Biochemist: The target is the response regulator ArlR, with this sequence: MRILLVEDEKNLAMEIKSFMEVEGDICDLSGSLREASENLAVNPYDFVLLDLGLPDGDGLDLLEEISDYQERTSVIILTARSEVDDRVKGLQLGADDYLAKPFSLVELKARMQAILRRKSGWNRDLISIGDFEMDLNNKSISYQKEEIALTKKEFTLLHFMVINKNRVLNRFQLAEHLWGDHLEDDYQSNYIDVHIKNIRKKLGQYAPTDWLETVRGLGYKIKA

The starting minibinder is: SEEAAHKRAVEQFMRFAADIQRRIADGEITLEELLREVQALVDDFRRRGFGSLANKIEQFVQRYRGIIAAMIEEGREYAAQ

Predicted starting complex, target first:
């Protein structure tokens, strides 16, 4: 998962960044509204963690920008305990949650996970896709109760696409989810297209996989 | 104002990126052409005082160069059909 943290206090920013990266997430830092706007233009993000008290303006202005450009980006406002009006205004502008300072990093992660579950529409451990069934607890996929062997990366990729069903995911988003900080270490092993081909081949022996759609020039989609 | 000029530069980059993406998909650009056009944009942004944006664009291309090259090859193979 790729996260943009918009926070000008360096110690807190590094603490949050380190916490998120332990879990394998990418956390980009922006210490200003201007820098955050540049990052949002250049990189795709799953989450924005947004402090309102920025040195160069009101963080709520960035929230409006996110709403205009990145419909699927989730936003949590991080703020010192502040007036009810600020909280209401942030939620009215499209923030998914707010979290008053001081907060625990465990609480922050729990709120992020709750937002992901809500947006995915899944609160069960079993997911049906085409003629197949994914078991999220066992990290397995089956056809008529027969388990199909996928590699860890193949399952991770398929799971990420399924929780984002009916949306086109570009190759940059998919690659960041699988490799993150290791993306540049082995160019050949980072080919998303190879993993998609292998998933289609392994599942296609049992049933059609046309629900795993290639959207030429844009990326891949799970049609559900 | 300085802030308005920066916003226009960000919007300029977003339009450039959309055009490049279309040209990749349609097989209308080589990797060499893409790198040259990106460098020209980066140089322009640096001259206009937008070095931070220029650096982020360079970092993006460096990080995803392999994926970009593969997408270009796919687009050209499609166009040859």
């Amino acid at each position: 998962m790729r996260i943009l943290l918009v926070e000008d206090e360096k110690n807190l920013a590094m603490e949050i960044k380190s916490f998120m990266e332990v879990e394998g997430d990418i956390c980009d830092l922006s210490g200003s509204l201007r820098e955050a706007s540049e990052n949002l233009a250049v990189n795709p993000y799953d989450f924005v963690l947004l402090d309102l008290g920025l040195p160069d303006g009101d963080g709520l202005d960035l929230l409006e920008e996110i709403s205009d450009y990145q419909e699927r980006t989730s936003v949590i406002i991080l703020t010192a305990r502040s007036e009810v009006d600020d909280r209401v205004k942030g939620l009215q502008l499209g923030a998914d949650d707010y979290l008053a300072k001081p907060f625990s990093l465990v609480e922050l992660k729990a709120r992020m996970q709750a937002i992901l579950r809500r947006k995915s529409g899944w609160n069960r451990d079993l997911i049906s896709i085409g003629d197949f069934e994914m078991d999220l607890n066992n990290k397995s996929i089956s056809y008529q109760k027969e388990e199909i062997a996928l590699t860890k990366k193949e399952f991770t990729l398929l799971h990420f696409m399924v929780i984002n069903k009916n949306r086109v995911l570009n190759r940059f988003q998919l690659a960041e989810h699988l490799w993150g900080d290791h993306l540049e270490d082995d160019y050949q092993s980072n080919y998303i297209d190879v993993h998609i081909k292998n998933i289609r081949k392994k599942l296609g022996q049992y049933a059609p996989t046309d629900w795993l759609e290639t959207v030429r020039g844009l990326g891949y989609k799970i049609k559900a | 104002s300085e802030e308005a000029a920066h916003k226009r530069a960000v919007e300029q980059f977003m339009r450039f990126a959309a055009d490049i993406q279309r040209r990749i998909a349609d097989g209308e650009i080589t990797l060499e052409e893409l790198l040259r056009e990106v460098q020209a944009l980066v140089d322009d942004f640096r001259r206009r005082g937008f070095g931070s944006l220029a650096n982020k664009i360079e970092q993006f291309v460096q990080r995803y160069r392999g994926i970009i090259a593969a997408m270009i090859e796919e687009g050209r193979e499609y166009a040859a059909q």

Structural biologist: None of these binders has been made or assayed, so every structure and binding effect here is a prediction.

Biochemist: The binder's Y78, in helix 3, rests against the target's R216. What does Y78R do to complex formation?

Structural biologist: It is predicted to leave it about the same. R78 puts a positive charge near R216, and the binder's A25 loses its backbone hydrogen bond to that residue, at little apparent cost. The starting design remains the running best.

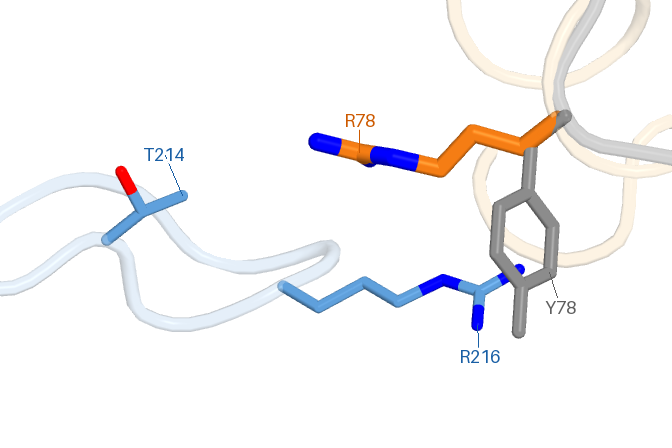
Y78R near target T214 and R216, with the old side chain gray, the new one orange and target residues blue. Here and below, any dashes link polar atoms that lie close in one sampled model; the text counts only contacts that most of the models share.

Biochemist: Q21 in helix 1 grazes the target's G217 and L218, while L53 in helix 3 packs and makes a backbone hydrogen bond with its E38. Is binding gained or reduced with Q21H and L53D?

Structural biologist: Greatly reduced, by prediction, and no reliable pose emerges. Aspartate may repel the target's E38, but the two mutations can't be separated. Both are dropped.

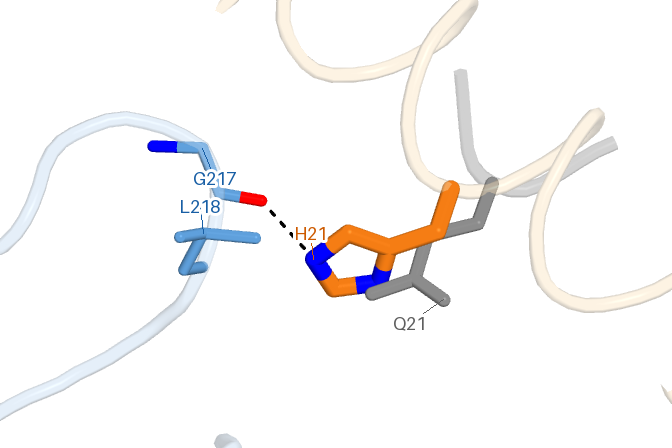
Q21H near target G217 and L218.

Biochemist: K56, in helix 3, forms salt bridges with the target's E35 and E38 and lies against E38, N39 and V42. Is binding preserved, improved or reduced following K56I?

Structural biologist: Improved, in the model. I56 gives up both salt bridges but keeps the packing, so a compact nonpolar side chain probably suits the surface around V42 better than a charge. This becomes the running best.

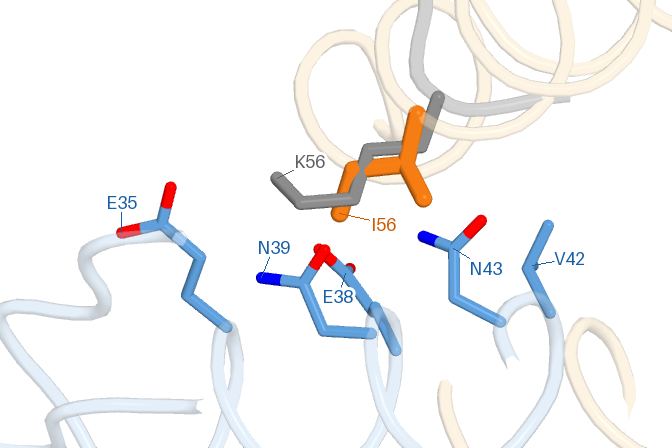
K56I among target E35, E38, N39, V42 and N43.

Biochemist: Further along, I57 brushes the target's V42, and F60 contacts V42, N43 and F172. How do I57F and F60H affect complex formation?

Structural biologist: It is predicted to be disfavoured. F57 remains marginal, and H60 still meets V42 and F172 while hydrogen bonding to N43. A polar ring may suit those greasy neighbours less well, though either mutation could be responsible. Neither is kept.

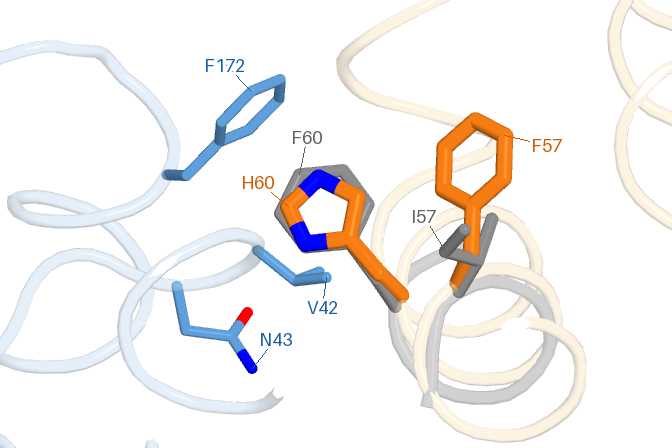
F60H and I57F near target V42, N43 and F172.

Biochemist: Back to L53, against the target's E38. Does L53F gain or lose binding?

Structural biologist: Neither; predicted binding hardly moves. F53 keeps the E38 contacts and also reaches V42, so there seems to be room for a ring but little reward. Leucine stays.

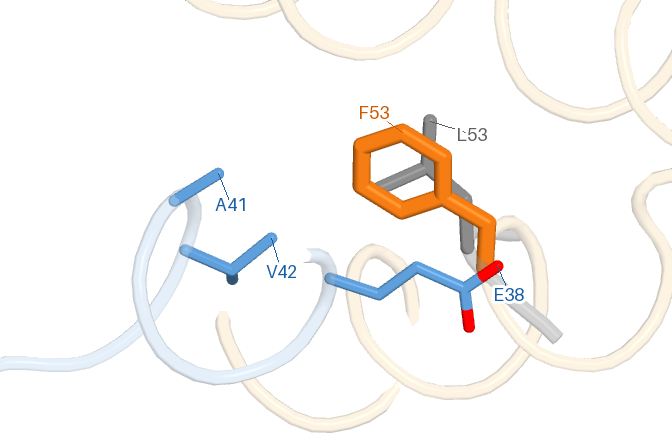
L53F beside target E38, A41 and V42.

Biochemist: In the running best, Q21 hydrogen bonds to the backbone of the target's G217. How does binding fare with Q21F?

Structural biologist: It is expected to be preserved. F21 trades that bond for contact with the target's F172, apparently an even exchange. We keep glutamine.

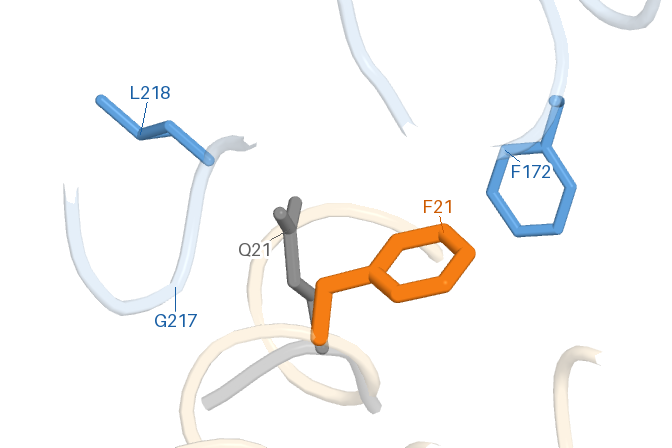
Q21F near target F172, G217 and L218.

Biochemist: F13, in helix 1, touches the target's V42. Y64, in helix 3, hydrogen bonds to its R2 and E176 and packs against F172, E176 and L183. What do F13Y and Y64K do to complex formation?

Structural biologist: It is predicted to be favoured, and the pose shifts. Y13 covers both A41 and V42. K64, although near the target's positive R2, forms salt bridges with E176 and D181 and a hydrogen bond to the G180 backbone. Either change could account for the gain, and both carry forward.

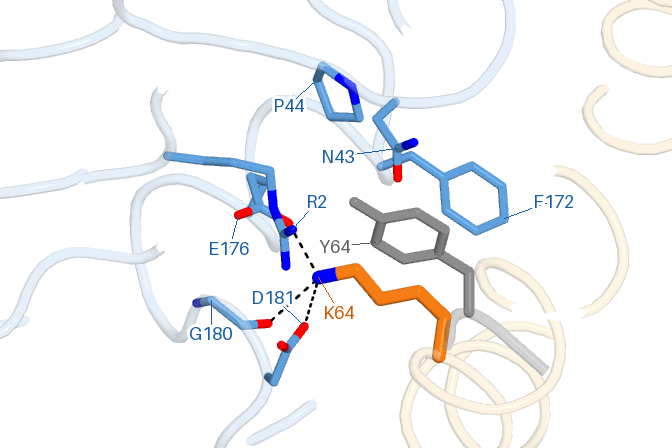
Y64K among target R2, N43, P44, F172, E176, G180 and D181.

Biochemist: With K64 now paired with those two acids, is binding gained or reduced with K64H?

Structural biologist: Gained, according to the prediction. H64 hydrogen bonds to the target's E176 and packs against it and F172, while the binder's R63 picks up contacts with G180 and L183. A small polar ring plausibly serves both the acid and the aromatic, without a full positive charge near R2. This is the new running best.

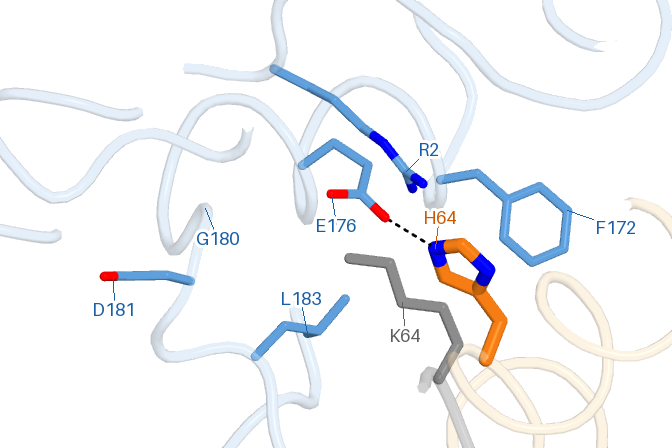
K64H among target R2, F172, E176, G180, D181 and L183.

Biochemist: The next mutant combines Y13W, L31P, G66A and Y78W. Y13 sits on the target's V42, G66 skims Y187, and Y78 lies on R216; L31, in helix 2, has no lasting target contact. What happens to binding?

Structural biologist: It is predicted to improve. W13 covers A41 and V42 and hydrogen bonds to the A41 backbone. A66 settles against Y187, W78 still lies on R216, and P31 makes no steady contact. Extra packing may help, and alanine generally favours a helix more than glycine, but no single mutation can take the credit. All four join the running best.

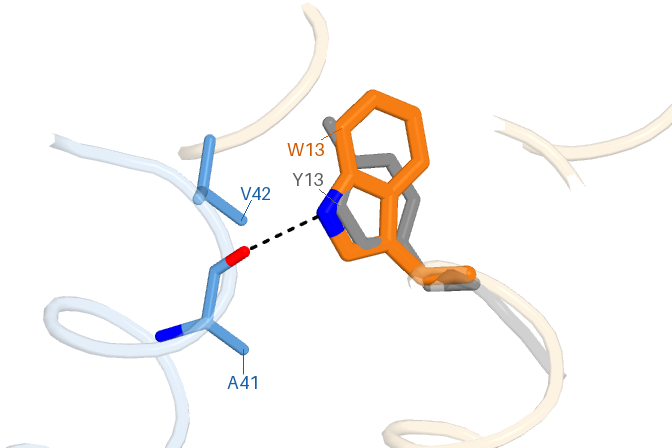
Y13W beside target A41 and V42.

Biochemist: M14 packs against the target's A41 and Y69, D26 pairs with R216, and F60 sits on V42 and F172. R63 lies near R2, hydrogen bonds to N43, pairs with E176 and touches L183. What of complex formation with M14D, D26S, F60S and R63K?

Structural biologist: It is predicted to be strongly disfavoured. D14 scarcely reaches A41, S26 loses the salt bridge, and S60 offers only a hydrogen bond to N43. K63 pairs with E176 and D181. Stripping away two hydrophobic side chains is a likely cause, though not an isolated one. The mutant is discarded.

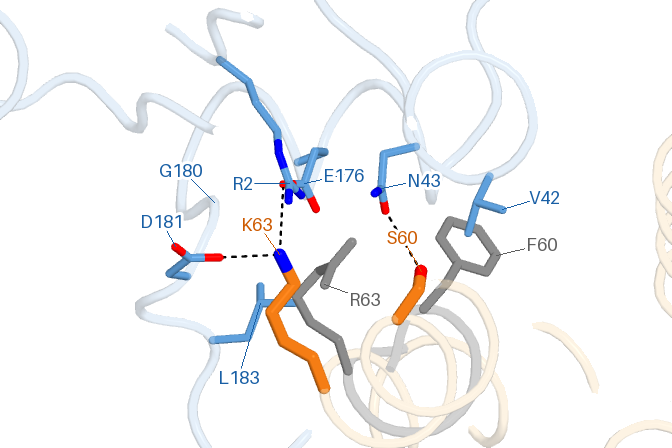
R63K and F60S near target R2, V42, N43, E176, G180, D181 and L183.

Biochemist: R63 keeps those contacts, then, and A66 rests on the target's Y187. Do R63A and A66Q gain or lose binding?

Structural biologist: They lose it, in the model. A63 only brushes Y187, and Q66 only brushes S189. Both positions give up their contacts, so either could explain the decline, and neither mutation is kept.

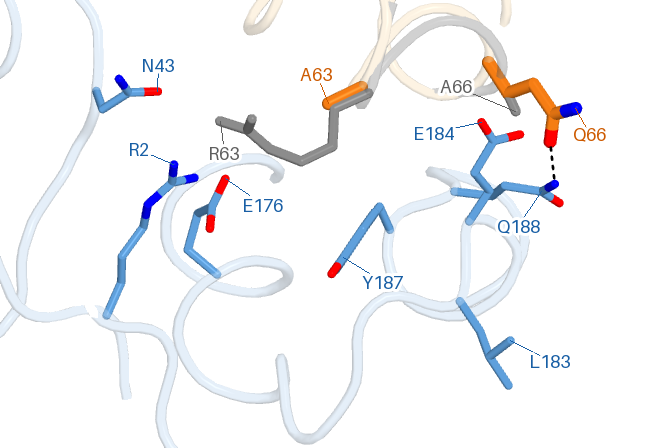
R63A and A66Q near target R2, N43, E176, L183, E184, Y187 and Q188.

Biochemist: I56 nestles against the target's E38, N39 and V42. Is binding preserved, improved or reduced following I56F?

Structural biologist: Predicted binding is sharply reduced. F56 touches the same three residues, while the binder's E2 and R63 lose their bonds to the target's R34 and N43. That hardly explains so large a drop, but the ring may be too bulky here. Isoleucine stays.

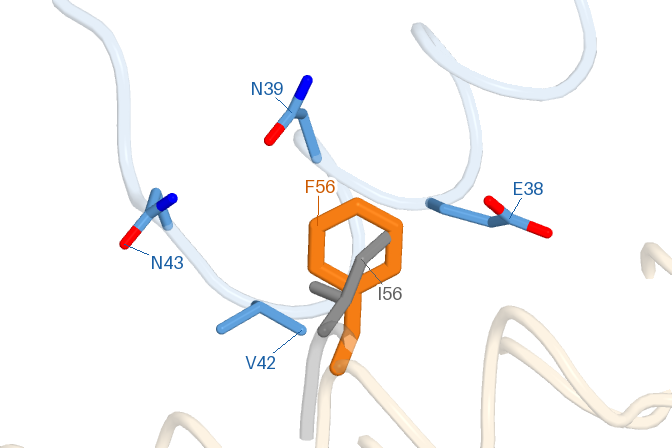
I56F beside target E38, N39, V42 and N43.

Biochemist: F60 spans the target's V42 and F172. How does F60Y affect complex formation?

Structural biologist: It is predicted to be disfavoured, so F60 remains. Y60 has the same partners, so contacts don't explain it. Perhaps the hydroxyl is poorly accommodated, which would fit the mutants carrying histidine or serine here.

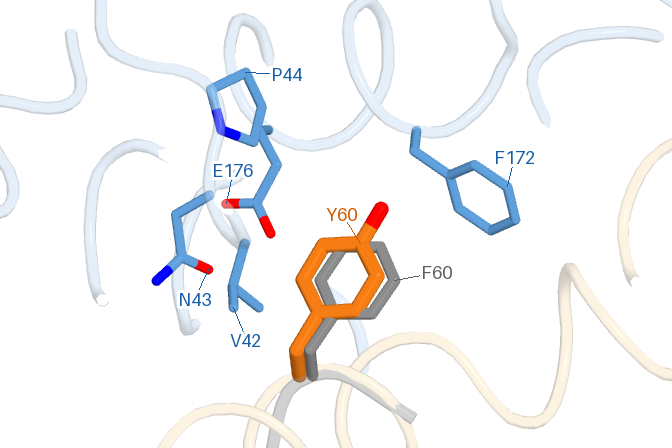
F60Y near target V42, N43, P44, F172 and E176.

Biochemist: H64 hydrogen bonds to the target's E176 and packs against it, F172 and L183, while W78 covers R216. Is binding gained or reduced with H64Y and W78Q?

Structural biologist: Reduced, by prediction. Y64 keeps those contacts and adds R2 and P44, but Q78 barely reaches R216. Lost packing at 78 could be responsible, as could the larger ring at 64. Both are set aside.

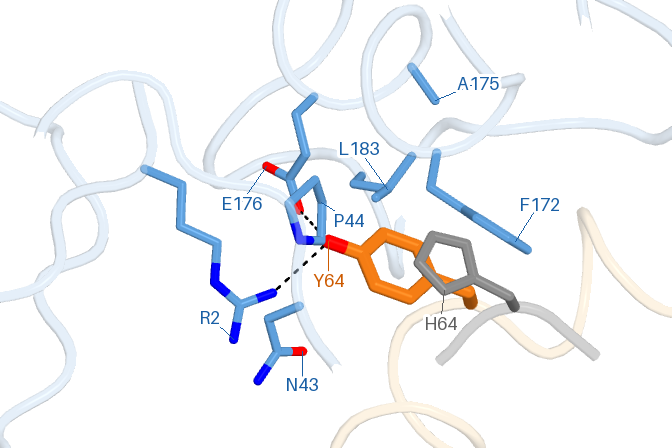
H64Y among target R2, N43, P44, F172, A175, E176 and L183.

Biochemist: I56K, H64Y, A66G and W78Y restore four starting residues, at positions now touching the target's V42, E176, Y187 and R216 respectively. How does binding fare?

Structural biologist: It is expected to be much reduced. K56 regains a salt bridge with E38, Y64 a hydrogen bond to R2, and Y78 stays on R216, but G66 loses Y187. This agrees with the earlier preference for isoleucine at 56, without apportioning the loss. The running best stands.

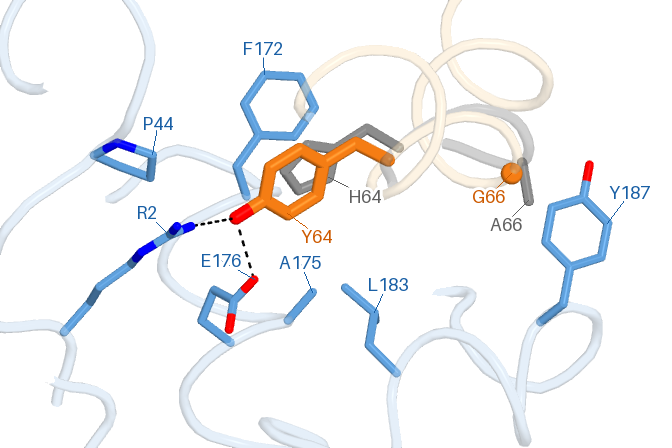
H64Y and A66G near target R2, P44, F172, A175, E176, L183 and Y187.

Biochemist: E2, at the start of helix 1, forms a salt bridge with the target's R34. What does E2Q do to complex formation?

Structural biologist: It is predicted to be essentially unaffected. Q2 makes no lasting contact, which suggests that this peripheral ion pair contributes little. E2 is retained.

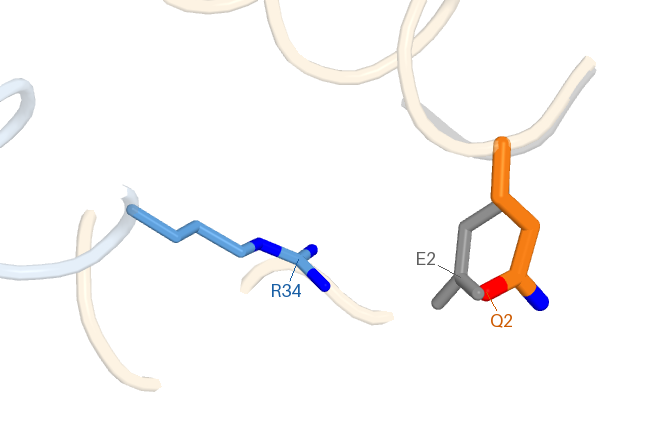
E2Q near target R34.

Biochemist: F50, in a binder loop, only grazes the target's R34. Is binding gained or reduced with F50Q?

Structural biologist: Reduced in the model, even though Q50 hydrogen bonds to R34. The interface doesn't account for that; phenylalanine may support the binder's own fold. It stays.

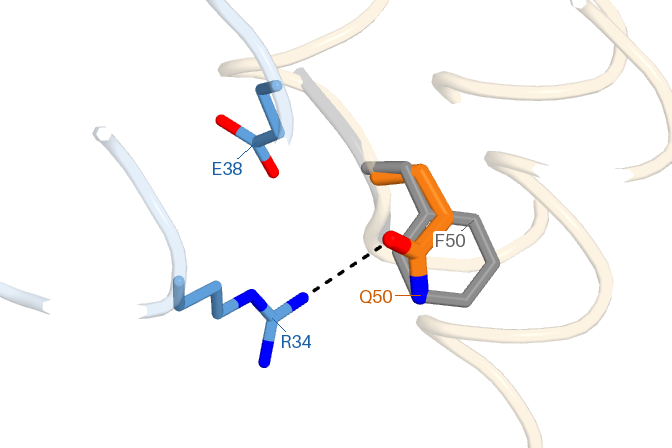
F50Q near target R34 and E38.

Biochemist: W78 lies along the target's R216. Is binding preserved, improved or reduced following W78D?

Structural biologist: Predicted binding is reduced, despite the opposite charges. D78 hardly reaches R216, and the binder's A25 and D26 lose their bonds to it. Since arginine was tolerated here in place of tyrosine, size probably matters more than charge. Tryptophan stays.

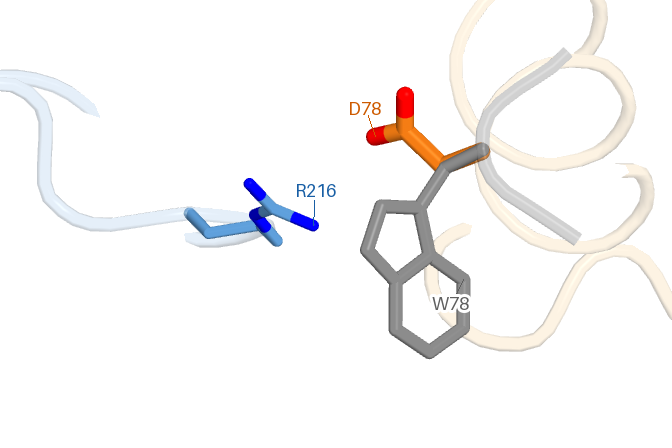
W78D near target R216.

Biochemist: Which design is best overall?

Structural biologist: The one carrying F13W, L31P, K56I, Y64H, G66A and Y78W relative to the start. It has a confidently modelled interface and is predicted to bind far better: SEEAAHKRAVEQWMRFAADIQRRIADGEITPEELLREVQALVDDFRRRGFGSLANIIEQFVQRHRAIIAAMIEEGREWAAQ

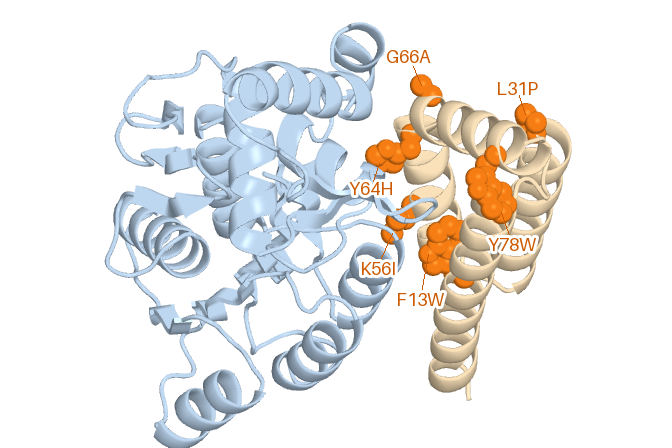
The final complex, with the target pale blue, the binder pale orange and side chains that differ from the start as orange spheres.

Biochemist: So what does this target want from a binder?

Structural biologist: The predictions favour well-fitted nonpolar packing on its A41, V42 and F172. On the binder, that means compact isoleucine at 56 and phenylalanine at 60, flanked by W13, M14, I67, I68 and M71. Histidine at 64 serves both the target's F172 and E176, with R63 supplying a salt bridge to E176. The target's R216 seems to prefer a large side chain at 78, alongside the binder's A25 and D26. Support for W13, M14, D26, R63 and A66 comes only from combined mutations, and positions 67, 68 and 71 were never varied.

The predictions argue against lysine or phenylalanine at 56, polar groups at 60, glutamine at 50, aspartate at 78 and, less certainly, an acid at 53. An extra hydrogen bond or salt bridge is no guarantee of better predicted binding here.